Fitting a nanobody to an ACT domain-containing protein

A threonine on the last helix of the target, an ACT domain-containing protein from Ruegeria, sits where the starting nanobody's framework and CDR3 both meet it. All structures and binding effects described here are computed, not measured.

Target sequence: MNDPVFETKAMIAGMRPAIQPGEFAFVIWPKDKVWPKGTRASIVEAEGLSLVVPIDAAPSDALAMRCITLQVHSSLEGVGLMAAVSDTLAKSGIPANVIAGYHHDHVFVPTHQAQSALDLLMTLQQSAME

Starting nanobody: QVQLQESGGGLVQAGGSLRLSCAASGFTISIRVMGWYRQAPGKEREFVAAIKKSGGANYADSVKGRFTISRDNAKNTVYLQMNSLKPEDTAVYYCAAFAITESSVDLYWGQGTQVTVSS

The predicted pose of the binder on its target:
Amino acid sequence: MNDPVFETKAMIAGMRPAIQPGEFAFVIWPKDKVWPKGTRASIVEAEGLSLVVPIDAAPSDALAMRCITLQVHSSLEGVGLMAAVSDTLAKSGIPANVIAGYHHDHVFVPTHQAQSALDLLMTLQQSAME
Amino acid sequence: QVQLQESGGGLVQAGGSLRLSCAASGFTISIRVMGWYRQAPGKEREFVAAIKKSGGANYADSVKGRFTISRDNAKNTVYLQMNSLKPEDTAVYYCAAFAITESSVDLYWGQGTQVTVSS
């Protein structure tokens, strides 16, 4: 294992966050109902099936979210990237909901805070490049 | 105790100028990216300008050519010179300090200073 400090800083420097098109919501979904087209994620929980779905498939009172994809390659054994991202957003009052994909990490934030979140992550990336 | 304290805000007519200062205490700005963000009532906080440790600066498109960020490491202070002010620049301006440690981000916000641009 390489020194985590250098790997983390390099991952942050290269993360190139990008807002993806569309809005999404985190919902509970009936197990025997067909999933909406465009479902981004699923997890089975003791209370039922949780999905991340396009906003038009969600209840009208669902919190609309935007997806910011971190374009650096996801690492299931890496340390520090998601901690730095989540810490930056938390310190600025932005709730972050992170889903690790096979290739990339995806950060879901409320739609009204998405541009602010992107701005902060771009500044975080800039600080890591030095 | 880490603190960022902004000053220099106020009321100014459109076309005027203001210079904001951000004095840091409890840490050294020379090893950090320093930035200015702003928040108008009912809007999200948005990026204005940042300055690298090396002195290179970048700006939001809406302020390029009108605003200049600078730092004085000896005084532990960051500045924002705002020229050709517009009513759209009305906001609370916040200073921010970014650094990456081995396992965390050091991000600190100032208390903010109000800038009001009247037409």

Numbering runs sequentially along each chain, without an antibody scheme. Each step modifies the template, the best design so far.

Step 1. What do R32→K in CDR1 and S103→D and V105→I in CDR3 do together? Binder R32 and S103 make no steady contact, while V105 rests against target A84 and L124, its backbone hydrogen-bonding to K91.

Prediction: The combination is expected to be a stronger binder and becomes the template. K32 meets target S127 and E130, D103 grazes V5 and T8, and I105 lies against L124, S127 and A128. Better coverage of the helix end may help, but this step cannot credit any one substitution.

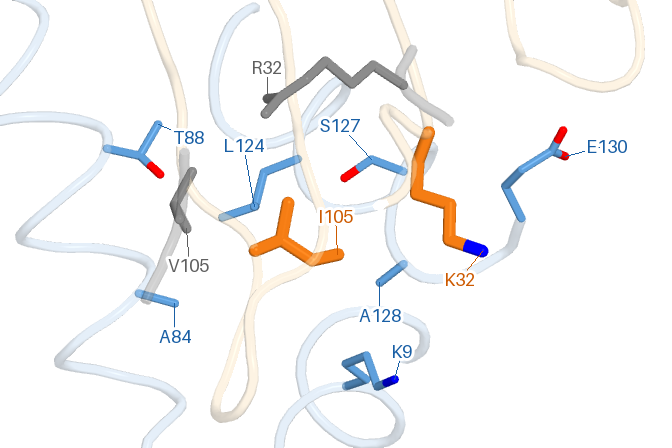
V105→I and R32→K, with old side chains gray, new ones orange, and target residues including L124, S127, A128 and E130 blue. The close-ups each come from a single predicted structure, whose polar contacts are dashed; a bond that most other predictions lack is treated as absent in the text.

Step 2. How does A50→Q fare in CDR2, where the alanine only brushes target Q126?

Prediction: It is predicted to weaken binding, so A50 stays. The glutamine hydrogen-bonds to target T123 and Q126, but binder V33 and N58 lose their contacts with Q126. The new bonds may not repay those losses.

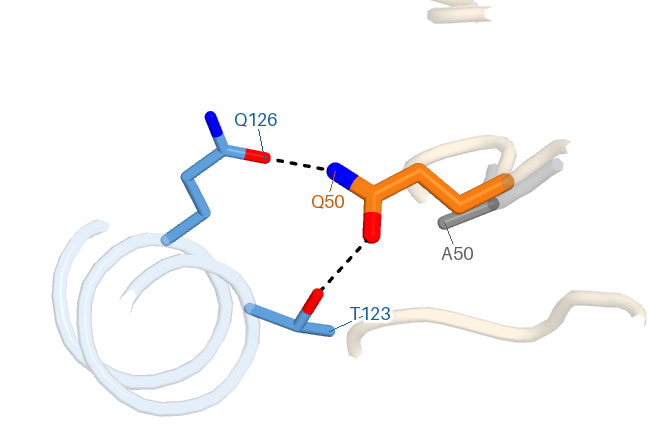
A50→Q beside target T123 and Q126.

Step 3. What follows from K32→R, which reverts the lysine lying against target S127 and E130?

Prediction: The variant is predicted to bind worse, and K32 is kept. Arginine finds no lasting contact, and binder S54 loses its hydrogen bonding to target E130. Lysine appears to fit this end of the site better, despite carrying the same charge.

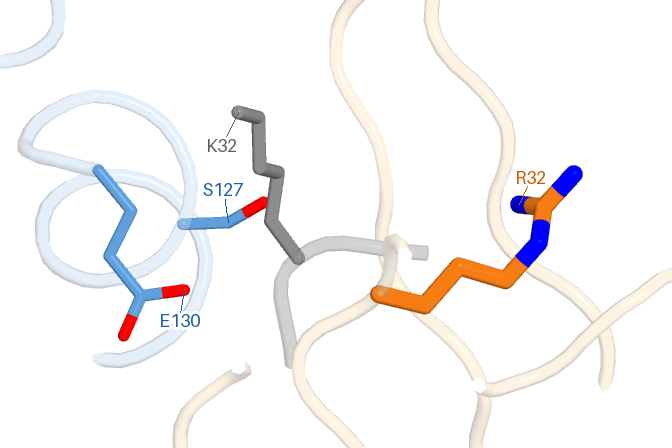
K32→R with target S127 and E130.

Step 4. What happens with V33→L in CDR1, where valine touches target Q126 and S127?

Prediction: The substitution is predicted to strengthen binding and joins the template. Leucine keeps those contacts and reaches target T123. Binder Y37 gains a hydrogen bond to the backbone of target D119, although binder N58 loses its bond to Q126. The longer side chain probably fills space along the helix.

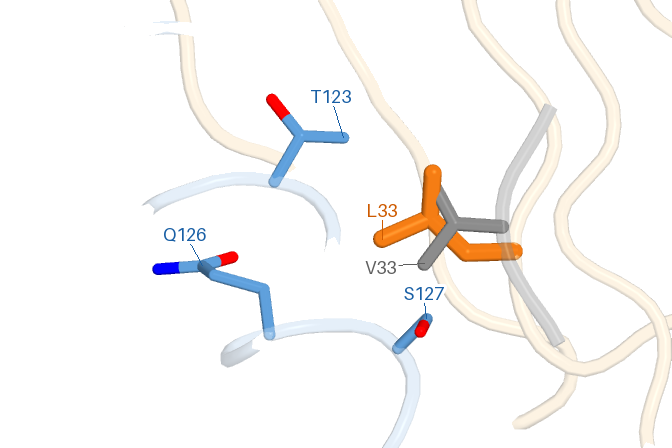
V33→L with target T123, Q126 and S127.

Step 5. Binder L107 in CDR3 leans on target K91; what does L107→F do?

Prediction: A weaker binder is expected, so leucine remains. The ring contacts target T88, K91 and L120, but binder K32 and I105 both lose touch with target S127. Making room for it may disturb the fit elsewhere.

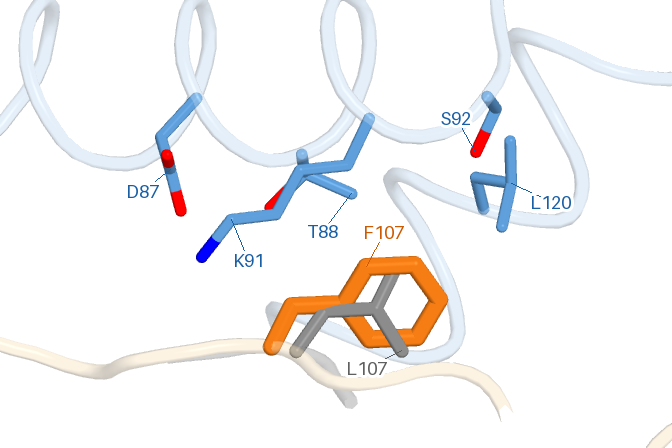
L107→F near target T88, K91 and L120.

Step 6. What is the effect of I105→N, given that isoleucine sits against target L124, S127 and A128?

Prediction: This design is predicted to bind far worse, and I105 stays. Asparagine leaves that patch and touches target A84 instead. A polar amide is probably a poor replacement for a hydrocarbon against leucine and alanine.

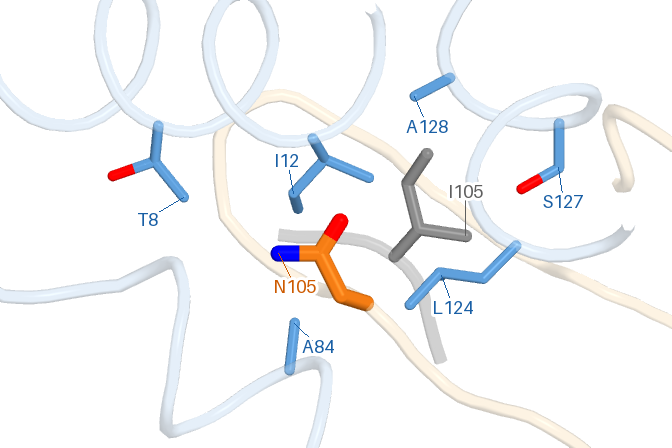
I105→N with target A84, L124, S127 and A128.

Step 7. How does I100→E fare in CDR3, where isoleucine rests against target K9?

Prediction: The variant is predicted to bind better and becomes the template. Glutamate still lies along K9 and adds a salt bridge to it. The likely benefit is pairing the lysine's positive charge without giving up the packing.

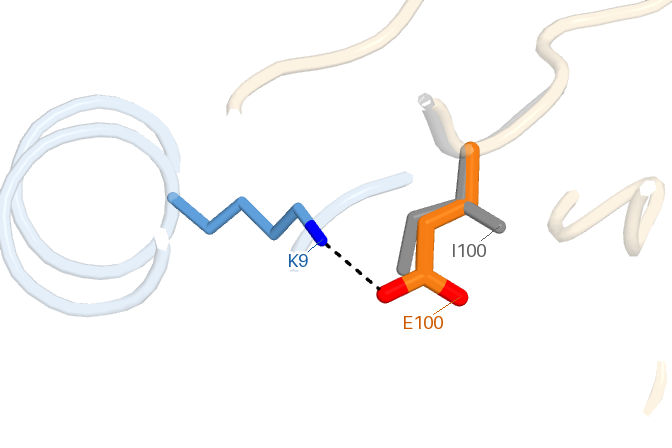
I100→E beside target K9.

Step 8. What comes of L107→S, replacing the leucine that contacts target K91?

Prediction: It is predicted to weaken binding greatly and is dropped. Serine makes a backbone hydrogen bond to K91 but loses the packing, and binder F47, E102 and I105 also lose contacts. This position seems to need more nonpolar bulk than serine offers.

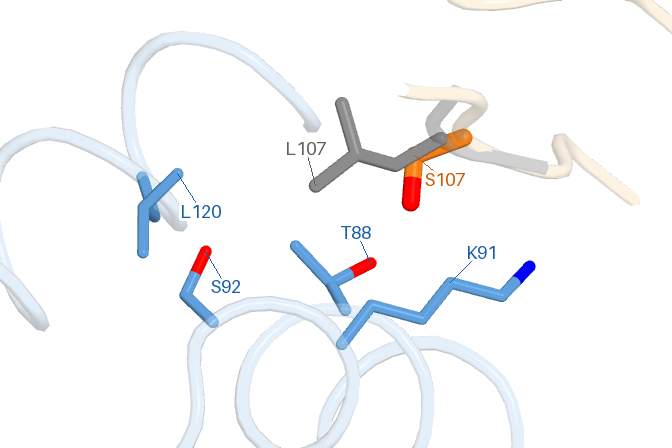
L107→S near target T88, K91, S92 and L120.

Step 9. Binder E102 in CDR3 hydrogen-bonds to target K9 through its backbone; what does E102→V change?

Prediction: Binding is expected to stay about the same, and the template keeps E102. Valine makes the same bond, though binder E100 loses its packing against K9. A main-chain contact plausibly depends little on which side chain is attached.

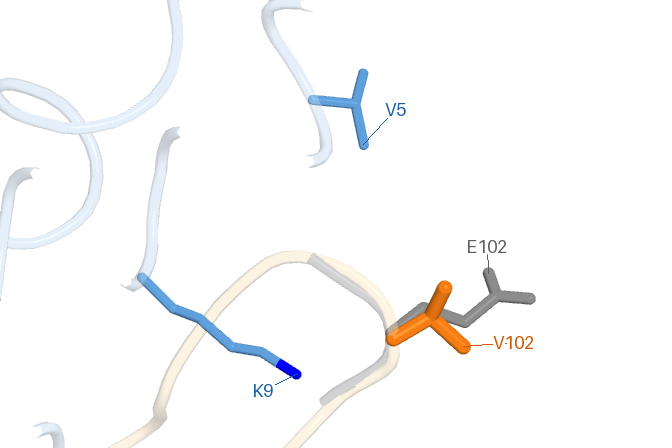
E102→V with target V5 and K9.

Step 10. What about S104→P in CDR3, where serine lightly touches target T8, K9, I12 and A84?

Prediction: The variant is expected to be a weaker binder, so S104 remains. Proline settles against target T8, and binder D106 gains a salt bridge to target K91. However, binder T101 and E102 lose their backbone bonds to target K9, and Y37 its bond to target L120. The rigid ring may bend the loop unfavorably.

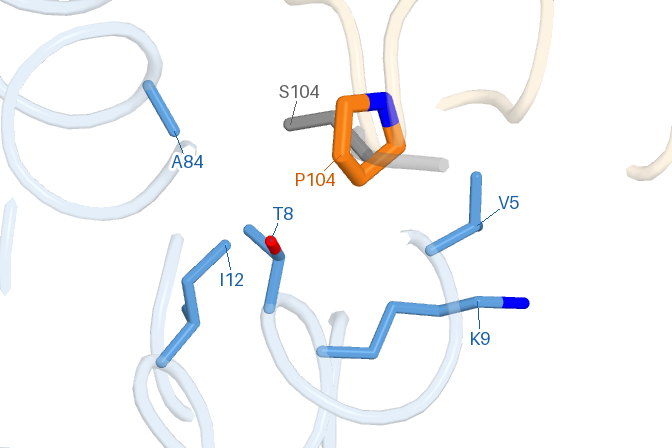
S104→P near target T8, K9, I12 and A84.

Step 11. How do F98→Y, D103→L and L107→G act together in CDR3? Binder F98 lies against target T123, L124 and S127, D103 skims T8 and K9, and L107 contacts K91.

Prediction: Together they are predicted to weaken binding greatly, and none is kept. The complex cannot be modelled with confidence, so there are no contacts to explain the loss, and no single substitution can be blamed.

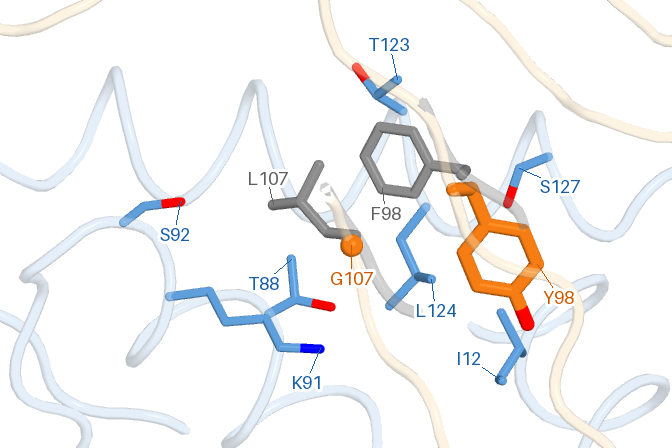
F98→Y and L107→G laid onto the template's pose, near target K91, T123, L124 and S127.

Step 12. What does D103→E do, where aspartate only grazes target T8 and K9?

Prediction: Predicted binding is essentially unchanged, and D103 stays. Glutamate just brushes target V5, T8 and K9. Both acids appear too peripheral for their length to matter.

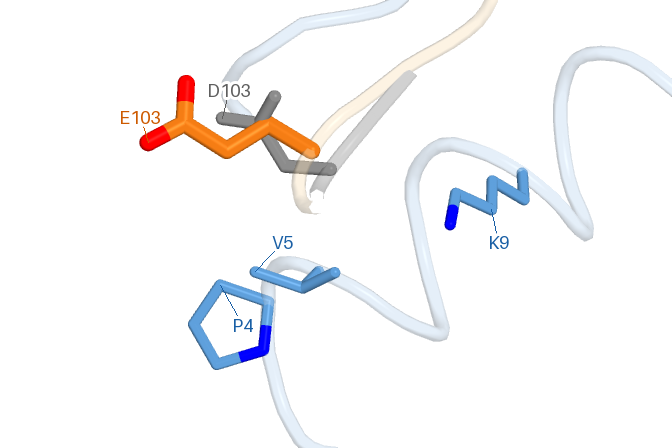
D103→E with target P4, V5 and K9.

Step 13. What results from F98→M, replacing the ring that covers target T123, L124 and S127?

Prediction: A far weaker binder is expected, so F98 is retained. Methionine contacts only T123, and the nanobody sits differently on the target. A flexible chain probably cannot supply the broad, flat face of the ring.

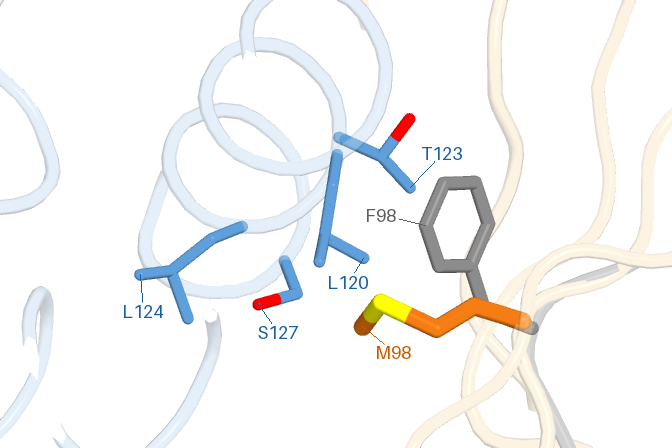
F98→M with target L120, T123, L124 and S127, the old binder laid onto the new pose.

Step 14. How does L107→W fare in place of the leucine resting on target K91?

Prediction: The design is predicted to bind much worse, and leucine stays. The binding pose changes, with tryptophan touching target D87 and hydrogen-bonding to T88. Its large rings may not fit the original arrangement.

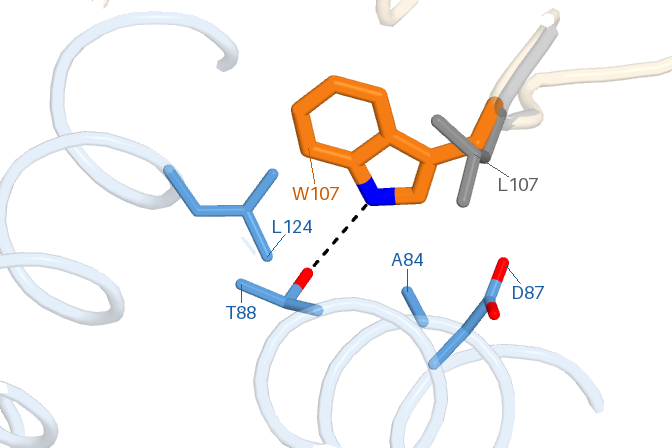
L107→W with target A84, D87, T88 and L124, the old binder laid onto the new pose.

Step 15. What happens with I29→S in CDR1, where isoleucine has no steady target contact?

Prediction: The variant is expected to bind about equally well, and the template is unchanged. Serine makes no lasting contact either, which suggests that this position lies outside the interface.

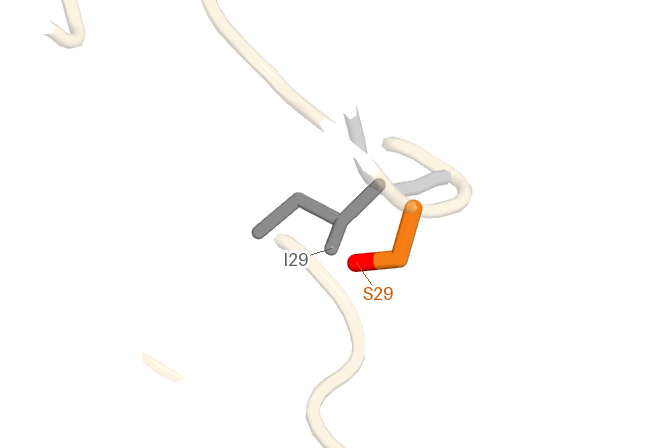
I29→S, with no target residue close enough to draw.

The best design is the template from step 7, carrying R32→K, V33→L, I100→E, S103→D and V105→I. It is predicted to bind far better than the starting nanobody, and its interface is modelled with confidence.

Final nanobody: QVQLQESGGGLVQAGGSLRLSCAASGFTISIKLMGWYRQAPGKEREFVAAIKKSGGANYADSVKGRFTISRDNAKNTVYLQMNSLKPEDTAVYYCAAFAETEDSIDLYWGQGTQVTVSS

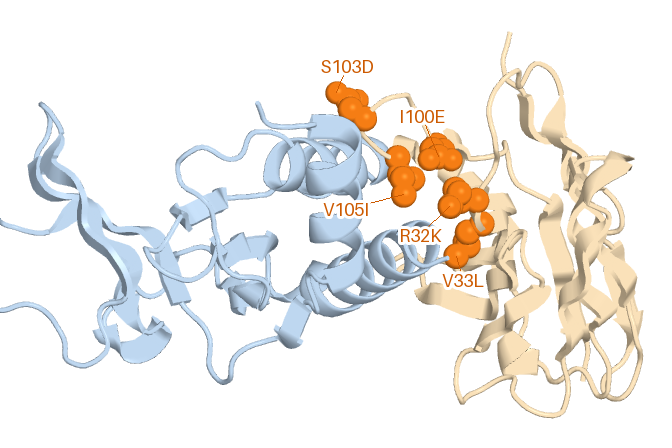
The final complex, with the target pale blue, the binder pale orange and side chains that differ from the start as orange spheres.

The predictions favor nonpolar packing along the target's last helix, from T123 to A128, using binder phenylalanine at 98, isoleucine at 105 and leucine at 33. Lysine is preferred to arginine at binder position 32, beside target S127. Target K9 is best met by glutamate at binder position 100 and by backbone bonds from T101 and E102. Against target K91, binder position 107 favors the medium-sized, nonpolar leucine. Framework residues Y37, E44, R45, F47 and W109 also line the interface, but no step tests them.

The predictions argue against methionine at binder position 98, a polar amide at 105 or 50, proline at 104, and serine or bulky aromatics at 107. Positions 29, 102 and 103 tolerate the single substitutions tried. Across the site, they discourage adding a local contact at the cost of the wider fit.